Side-chain edits in a nanobody modelled against a tetratricopeptide repeat protein

The starting design was a 125-residue nanobody set against a largely helical surface of a tetratricopeptide repeat-containing protein from Tessaracoccus bendigoensis. All structures and binding outcomes described here were computed, and none was measured in an assay.

Target sequence: MPVYERIGDTRSRAVTMGKIADILARQGQVVEALSLWLEALPVFESIQEPFSIGFAAIRIAQLQHFADEDSAARISLDKAESAFSSVDNADGVAACQKLRRAWFEER

Starting nanobody sequence: QVQLQESGGGLVQAGGSLRLSCAASGRTSSIYAMGWFRQAPGKEREFVAAIKLSGGRAKYVDSVKGRFTISRDNSKNTVYLEMNSLKPEDTAVYYCGALDDVYLVYSYAEEYSYWGQGTQVTVSS

Modelled complex:
Amino acid sequence: MPVYERIGDTRSRAVTMGKIADILARQGQVVEALSLWLEALPVFESIQEPFSIGFAAIRIAQLQHFADEDSAARISLDKAESAFSSVDNADGVAACQKLRRAWFEER
Amino acid sequence: QVQLQESGGGLVQAGGSLRLSCAASGRTSSIYAMGWFRQAPGKEREFVAAIKLSGGRAKYVDSVKGRFTISRDNSKNTVYLEMNSLKPEDTAVYYCGALDDVYLVYSYAEEYSYWGQGTQVTVSS
């Protein structure tokens, strides 16, 4: 018998991973939170949801920056900004630019 | 639930040094980073330095890089700001702040939930 996984079920699992990741992050489990977000992001990419891609990529960037992985954080932030730009989400683009100024501009 | 107390301010000649301390008490397990801000009369609080309590790279505003060092002693729930080569423009009230969310931006004062009362640093020429 074939085993089927519905697209809605796969998306719902990715959303749940993100919620769990945020709980773990706020409990100080940054590595575990990052792992879950990195698992969720490809799901959102596969179903081509730019808002969800942007949101996940911001979270990944924030966790990478907190972990002092700034080269990776910059790449993830660029992905987030691109995803938000692709759907003209001005608030998402502004959030990305705010983080870029805070983290990467010389002061 | 978290109280911060600064100490170590004072009057010093230009070129001199001071060490500020900020002791945290209360529910300190919720704090992930601590930072120093300063405020001169008539100005907004400006970011000076921050450090994660879990470790890692300290962050500084460009005007203090190479002169100031932030450090932590987690056994005492205390952060320090070693200030060397002090200049008259470093004159300000120095405030210690604490962040309780890993997603918040440590250089933005409005993101900090907890503040100390401040300690005056005056650098004379």
């Amino acid at each position: 018998m074939p085993v089927y996984e519905r697209i809605g079920d796969t998306r719902s699992r990715a959303v749940t991973m993100g919620k769990i990741a945020d709980i773990l992050a706020r409990q100080g489990q940054v590595v575990e939170a990052l792992s879950l977000w990195l698992e969720a992001l490809p799901v959102f990419e596969s179903i081509q949801e730019p808002f969800s891609i942007g949101f996940a990529a911001i979270r990944i960037a924030q966790l990478q920056h907190f972990a002092d992985e700034d080269s990776a954080a910059r790449i993830s932030l660029d992905k987030a900004e691109s995803a938000f730009s692709s759907v003209d989400n001005a608030d998402g683009v502004a959030a990305c630019q705010k983080l870029r100024r805070a983290w990467f501009e010389e002061r | 639930q978290v109280q911060l107390q600064e100490s170590g301010g004072g009057l010093v000649q230009a070129g001199g040094s001071l060490r500020l301390s900020c002791a945290a008490s209360g529910r300190t397990s919720s704090i992930y980073a601590m930072g120093w801000f300063r405020q001169a009369p008539g100005k907004e609080r400006e970011f000076v330095a921050a450090i994660k309590l879990s470790g890692g790279r300290a962050k500084y505003v460009d005007s203090v890089k190479g002169r100031f060092t932030i450090s932590r002693d987690n056994s005492k729930n205390t952060v320090y700001l070693e200030m060397n080569s002090l200049k008259p423009e470093d004159t300000a009230v120095y405030y210690c702040g604490a962040l309780d969310d890993v997603y918040l931006v440590y250089s933005y004062a409005e993101e900090y939930s907890y503040w100390g009362q401040g300690t005056q640093v005056t650098v004379s020429s």

Residues are numbered sequentially along each chain, not by an antibody scheme. The binder's CDR3 loop lay across the target helices, with Tyr103 among target Asp22, Ala25, Arg26, Arg59, Gln62 and Leu63, and Val102 against target Ala25 and Phe66. In CDR2, binder Lys52, Arg57 and Lys59 gathered around target Asp68, while Tyr32 of CDR1 lay by target Arg26 and Gly28. Every edit was made to the binder, and each variant was built on and compared with the current lead, initially the starting design.

The first variant combined R57V, Y106W, S107Y and Y108L. Arg57 had a backbone hydrogen bond to target Asp68, Tyr106 rested on target His65, Ser107 grazed target Ala102, and Tyr108 contacted target Lys98 and Ala102. The variant ranked worse. Tyr107 gained hydrogen bonds to target His65 and Ala102, but the other new residues made only faint contact and binder Lys59 lost its salt bridge to target Asp68. Together, the losses may have outweighed the gain.

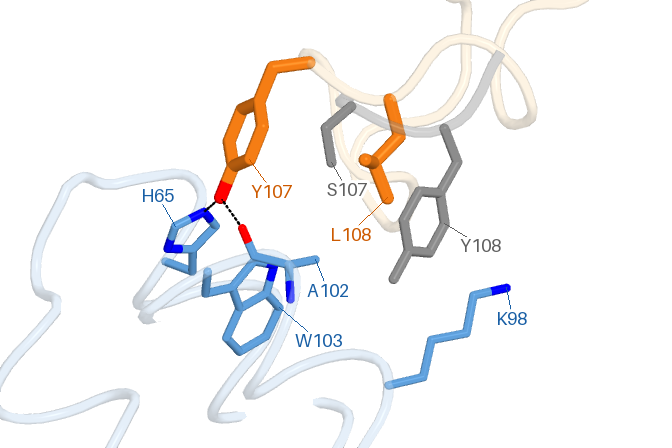
S107Y and Y108L with target His65, Lys98, Ala102 and Trp103; in close-ups, old side chains are gray, new ones orange and target residues blue. In every panel, a dashed line is a polar contact in that particular model; some don't hold up in repeat predictions, and the text doesn't count them.

G56Y, D101Y, V102I and Y103S were made together. Gly56 lay near target Asp68, Asp101 formed a salt bridge with target Arg26, Val102 touched target Ala25 and Phe66, and Tyr103 hydrogen-bonded to target Asp22 and Gln62. Predicted binding fell sharply, and no reliable pose emerged. Removing the well-surrounded Tyr103 ring was a plausible cause, although this variant did not isolate it.

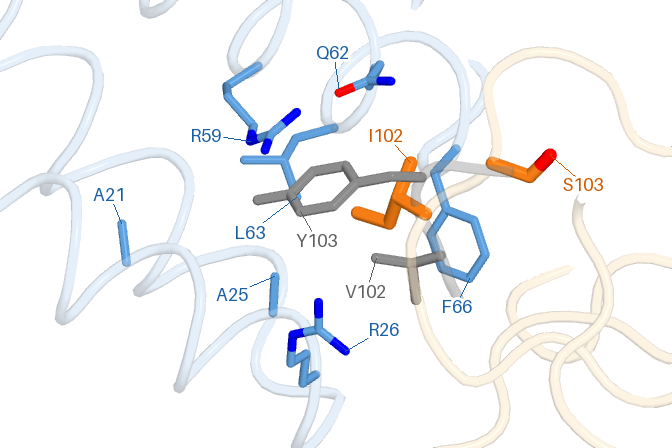
Y103S and V102I with target Ala25, Arg26, Arg59, Gln62, Leu63 and Phe66.

Y32Q was paired with A109P. Tyr32 leaned on target Arg26 and Gly28 and hydrogen-bonded to the Arg26 backbone, whereas Ala109 in CDR3 had no stable contact. The pair was predicted to boost binding and became the current lead. Gln32 kept the hydrogen bond with less bulk, and Pro109 stayed off the target. A slimmer side chain may have suited the target loop, or proline may have stiffened CDR3.

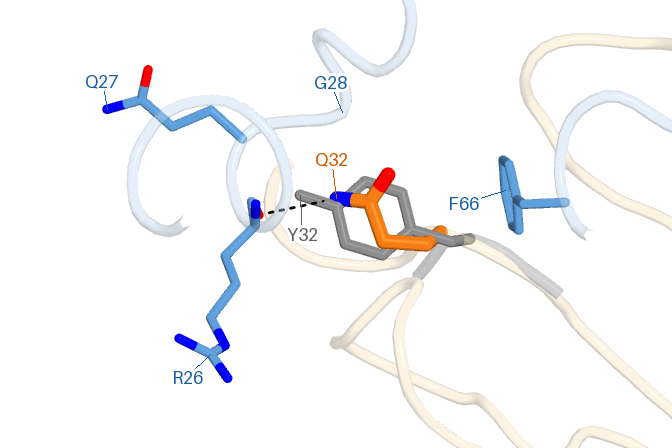
Y32Q with target Arg26, Gln27, Gly28 and Phe66.

The next variant carried Q32N, R57H, V102Y and Y103Q. Gln32 bonded to the target Arg26 backbone, Arg57 engaged target Asp68, and Val102 and Tyr103 sat against the helices as before. The modelled interaction became much weaker, with no dependable placement of the binder. Glutamine can form hydrogen bonds but lacks a broad aromatic face, which may have mattered at position 103.

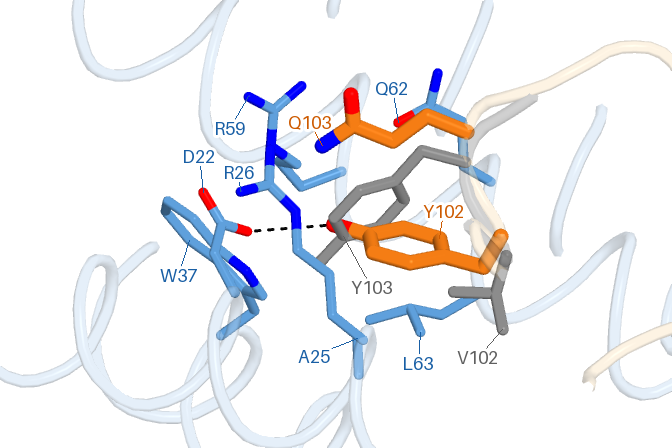
Y103Q and V102Y with target Asp22, Ala25, Trp37, Arg59, Gln62 and Leu63.

K52N, Y103D, V105L and E111W followed. Lys52 linked target Phe66 and Asp68, Tyr103 occupied its site by target Asp22, Val105 touched target Ala102, and Glu111 paired with target Lys98. These edits were predicted to destabilize the complex severely, and its geometry was uncertain. Besides removing salt-bridging side chains, they replaced the ring at 103 with an acid that could repel target Asp22.

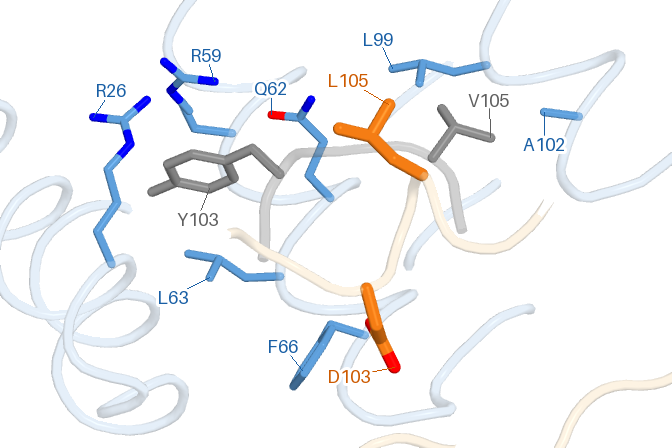
Y103D and V105L, laid onto the earlier design's pose, with target Arg59, Gln62, Leu63, Leu99 and Ala102.

Y103V alone replaced the tyrosine that reached from target Gln62 and Leu63 to Asp22. The variant ranked far worse and could not be placed with confidence. Hydrophobic character was apparently insufficient, as valine has neither the reach nor the hydroxyl of tyrosine.

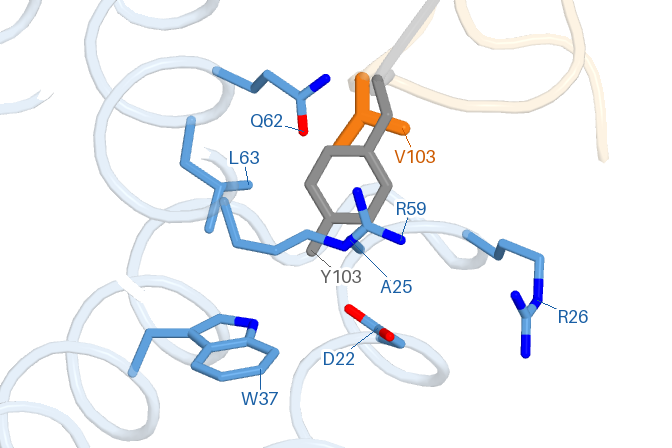
Y103V with target Asp22, Ala25, Trp37, Arg59, Gln62 and Leu63.

Y103S, also alone, put a small polar residue in place of the same ring and its hydrogen bond to target Asp22. It was expected to hurt binding greatly, again without a settled pose. A hydroxyl so near the backbone presumably could not reach the same partner. This edit was thus enough to account for the earlier result with four edits that included it.

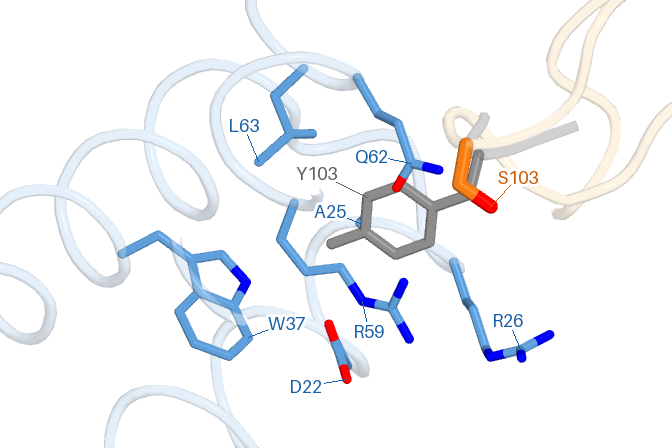
Y103S with target Asp22, Ala25, Trp37, Arg59, Gln62 and Leu63.

Another variant joined V102P, Y106R, P109A and E111D. Val102 lay on target Ala25 and Phe66, Tyr106 on target His65, Pro109 had no lasting contact, and Glu111 paired with target Lys98. Predicted binding was essentially unchanged, and the current lead was kept. Pro102 preserved the nonpolar contacts and added target Val30, while Arg106 only skimmed His65 and Asp111 lost the salt bridge. Either these changes mattered little or they offset one another.

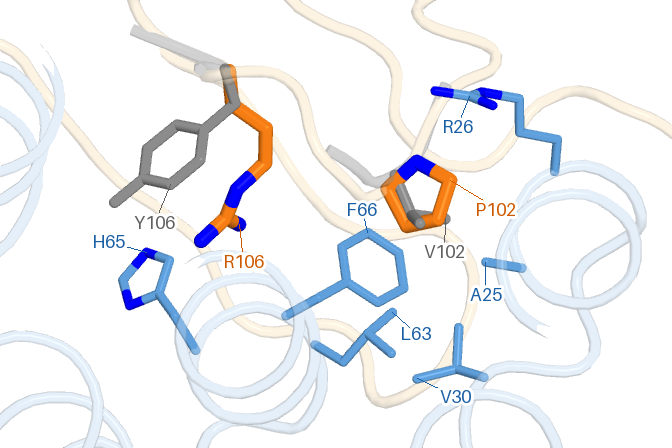
V102P and Y106R with target Ala25, Val30, His65 and Phe66.

D101N neutralized the aspartate that formed a salt bridge with target Arg26. The modelled interaction grew stronger, and the edit was carried forward. Asn101 scarcely met Arg26, so the contacts did not explain the gain. The charge may have cost more to desolvate than the bridge returned.

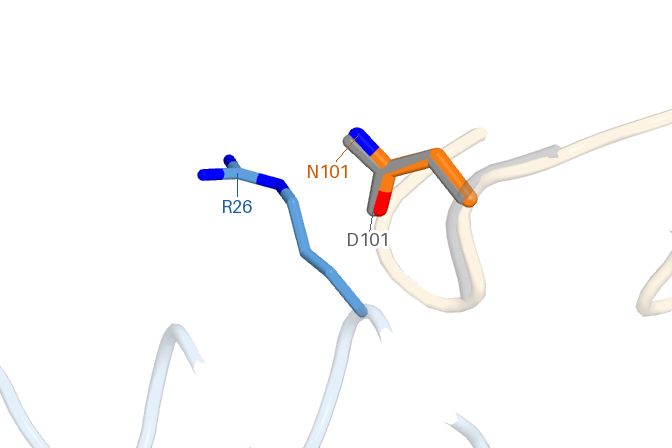
D101N with target Arg26.

A58T, V105P, Y106I and E111D came next. Ala58 in CDR2 had no regular partner, Val105 touched target Ala102, Tyr106 now only brushed target His65, and Glu111 still paired with target Lys98. The set was predicted to diminish binding markedly and gave no trustworthy pose. Proline at 105 might have distorted the loop near Tyr103, but no edit could be singled out.

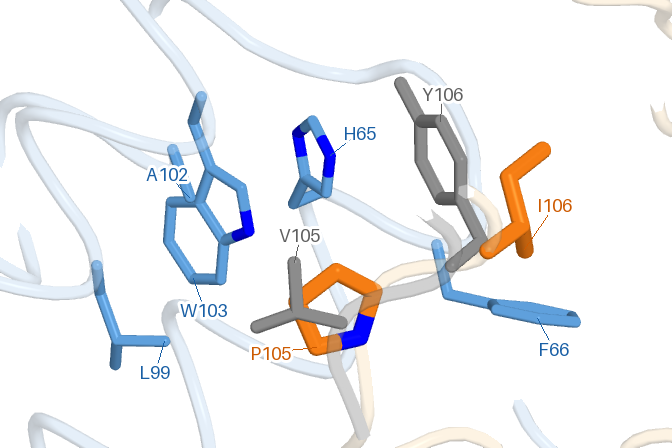
V105P and Y106I with target His65, Phe66, Leu99, Ala102 and Trp103.

V102I and Y103F were combined. Val102 contacted target Ala25 and Phe66, and the Tyr103 hydroxyl in the current lead bonded to both target Asp22 and Trp37. This variant ranked much worse. Ile102 kept the valine's contacts, and Phe103 kept the ring packing and the backbone bond to target Gln62, but the hydroxyl's bonds vanished. Leaving Asp22 and Trp37 without that partner was the likeliest cause, although the larger Ile102 could have contributed.

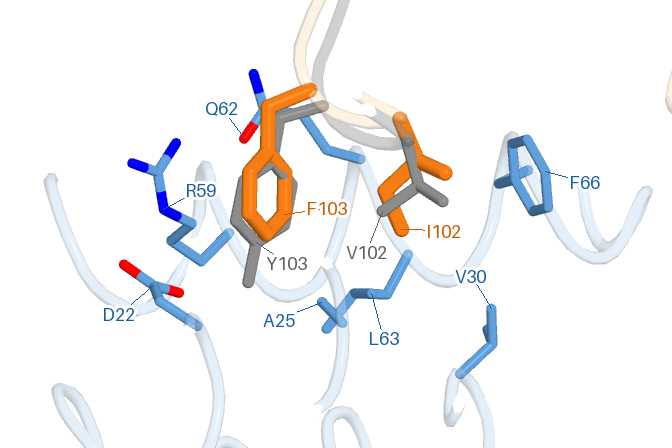
Y103F and V102I with target Asp22, Ala25, Val30, Arg59, Gln62, Leu63 and Phe66.

V102F and Y103K altered the same pair, the valine by target Ala25 and Phe66 and the tyrosine bonded to target Asp22 and Trp37. A large loss of binding was predicted, with no credible pose. Lysine might in principle reach Asp22, but it would bring a positive charge near target Arg59 and supply no ring. Phe102 may also have crowded its site.

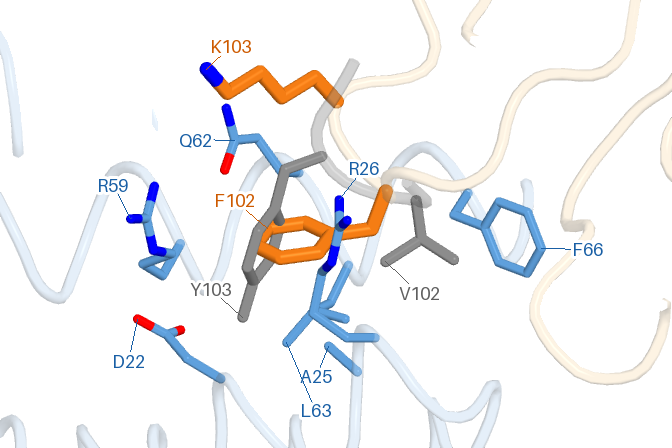
Y103K and V102F with target Asp22, Ala25, Arg59, Gln62, Leu63 and Phe66.

Q32Y, S54I, V105L and Y106P were introduced together. Gln32 by then made only light contact with target Arg26 to Gly28 and Phe66, Ser54 grazed target Phe66, Val105 met target Ala102, and Tyr106 brushed target His65. The combination was expected to hurt binding. Tyr32 hydrogen-bonded along the target backbone and Leu105 spread over target Lys98, Leu99, Ala102 and Trp103, while Ile54 and Pro106 lost contact. Binder Lys59 and Asp62 also lost salt bridges, so the added bulk may have shifted the binder.

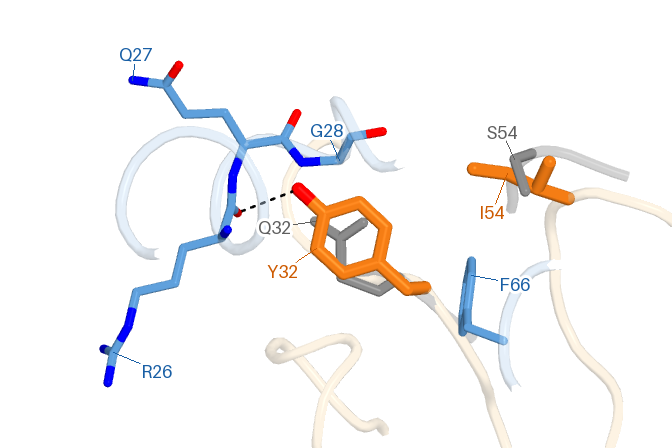
Q32Y and S54I with target Arg26, Gln27, Gly28 and Phe66.

Q32Y was then made alone, restoring the starting tyrosine where glutamine lightly touched the target loop. It was predicted to destabilize the complex substantially. Tyr32 bonded to the backbone of target Arg26, Gln27 and Gly28, but binder Asp62, Val105 and Tyr108 lost interactions with target Arg107, Ala102 and Glu106, respectively. The ring may have gained its local contacts by pulling the far side of the interface apart. The result also suggested that Y32Q had contributed to the earlier gain.

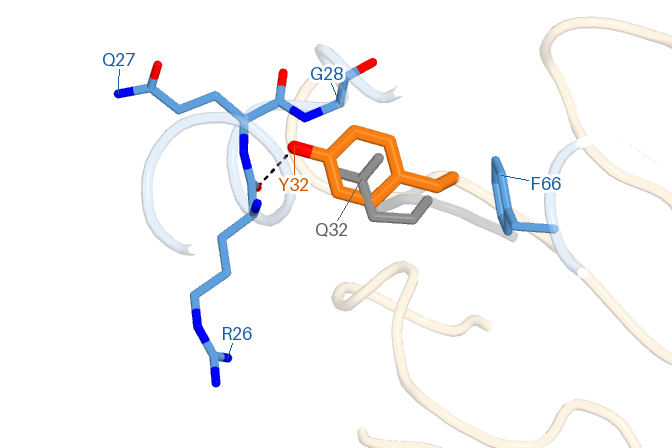
Q32Y with target Arg26, Gln27, Gly28 and Phe66.

Y108F removed the hydroxyl from a tyrosine that lay against target Lys98, Ala102 and Glu106 and hydrogen-bonded to Glu106. The modelled interaction weakened greatly. Phe108 retained Lys98 and Ala102 but lost Glu106, and the salt bridges of binder Asp62 and Glu111 also disappeared. A large ring here may have needed a polar anchor to sit well.

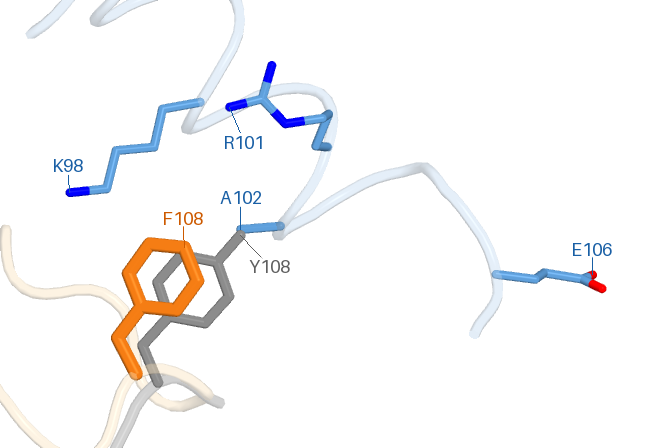
Y108F with target Lys98, Arg101, Ala102 and Glu106.

Y106V shortened the side chain that only brushed target His65. It was expected to help binding and entered the current lead. Val106 made no persistent target contact, and binder Lys59 lost its salt bridge to target Asp68, so the contacts offered no explanation. An effect on the shape of CDR3 was possible.

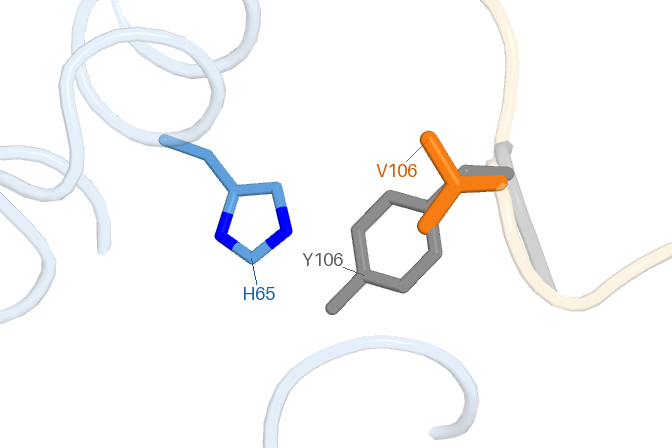
Y106V with target His65.

K52T, S54Y, V102I and V105G formed the next variant. Lys52 bonded to the target Phe66 backbone and paired with target Asp68, Ser54 grazed Phe66, Val102 lay against target Ala25, Val30 and Phe66, and Val105 touched target Ala102. It ranked far worse, and the binder found no well-defined position. Threonine could not supply the reach or charge of Lys52, a possible cause that was not separated from the other edits.

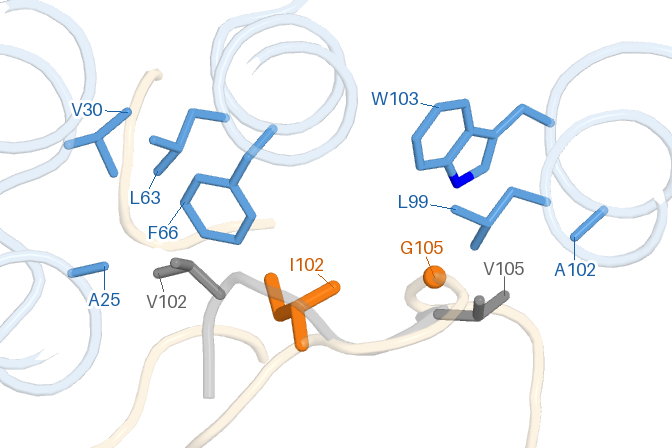
V102I and V105G, laid onto the earlier design's pose, with target Ala25, Val30, Phe66, Ala102 and Trp103.

S54R, L104G, V105T and Y108V were applied together. Ser54 was in slight contact with target Phe66, Leu104 had no consistent partner, Val105 touched target Ala102, and Tyr108 lay along target Lys98 and Ala102 while bonding to Glu106. The edits were predicted to stabilize the complex, and all were carried forward. Arg54 hydrogen-bonded to the backbone of target Gln27 and Gly28, and Thr105 both bonded to and rested against target Trp103. Gly104 and Val108 made only marginal contact. The new polar bonds may have driven the gain, though none was isolated. The Glu106 bond was evidently dispensable in this setting, where the ring at 108 was also gone.

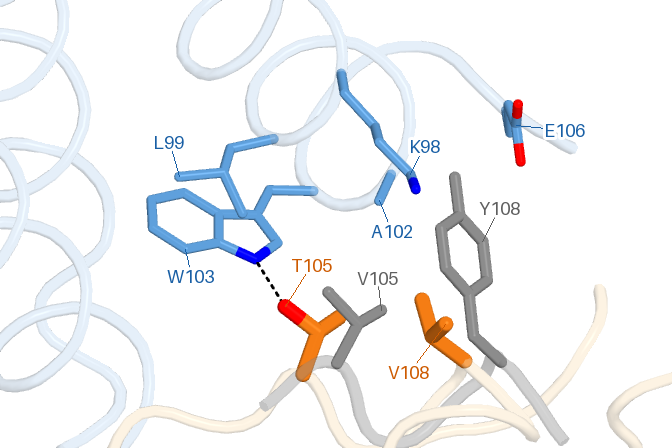
V105T and Y108V with target Lys98, Leu99, Ala102, Trp103 and Glu106.

T105S removed a methyl group from the threonine that lay against and hydrogen-bonded to target Trp103. The edit was predicted to diminish binding. Ser105 kept the hydrogen bond but lost the packing, suggesting that the methyl group contributed by covering the indole or by orienting the hydroxyl.

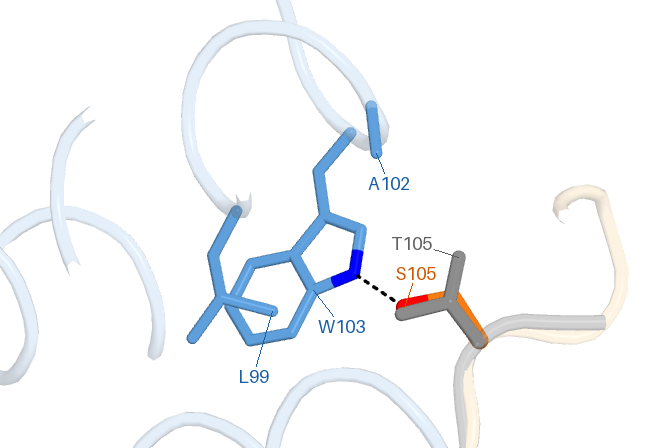
T105S with target Leu99, Ala102 and Trp103.

The best design overall carried Y32Q, S54R, D101N, L104G, V105T, Y106V, Y108V and A109P. It ranked far better than the starting design, and its interface was predicted with confidence.

Final nanobody sequence: QVQLQESGGGLVQAGGSLRLSCAASGRTSSIQAMGWFRQAPGKEREFVAAIKLRGGRAKYVDSVKGRFTISRDNSKNTVYLEMNSLKPEDTAVYYCGALDNVYGTVSVPEEYSYWGQGTQVTVSS

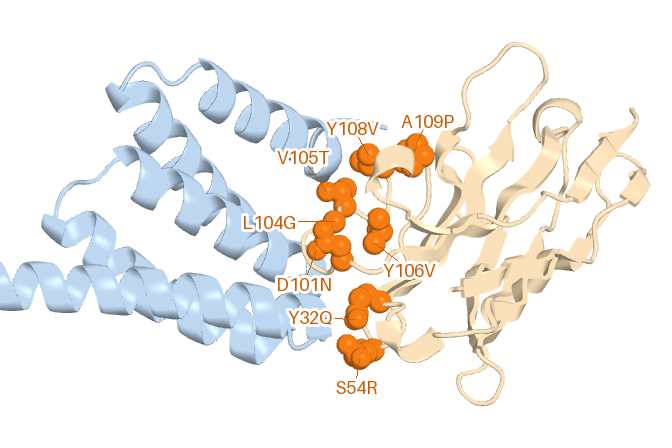
The whole final complex, with the target in pale blue, the binder in pale orange and side chains that differ from the start as orange spheres.

Above all, the predictions favored tyrosine at binder position 103, with its ring among target Ala25, Arg59, Gln62 and Leu63 and its hydroxyl bonded to target Asp22 and Trp37. Every variant that replaced it ranked far worse. Beside it, they favored a compact nonpolar residue such as Val102 against target Ala25, Gly28, Val30 and Phe66, and threonine over serine at 105 against target Trp103. In CDR2, the best models used long basic side chains, Lys52 for target Phe66 and Asp68 and Arg54 for the backbone of target Gln27 and Gly28, although neither was tested alone. The backbone of binder Arg57 also bonded to target Asp68.

Around this core, the predictions favored glutamine over tyrosine at 32, asparagine over aspartate at 101 and valine over tyrosine at 106, and they disfavored phenylalanine in place of tyrosine at 108. They gave little reason to add bulk or preserve salt bridges at the rim merely for the extra contacts, since several gains in predicted binding came as such contacts were given up.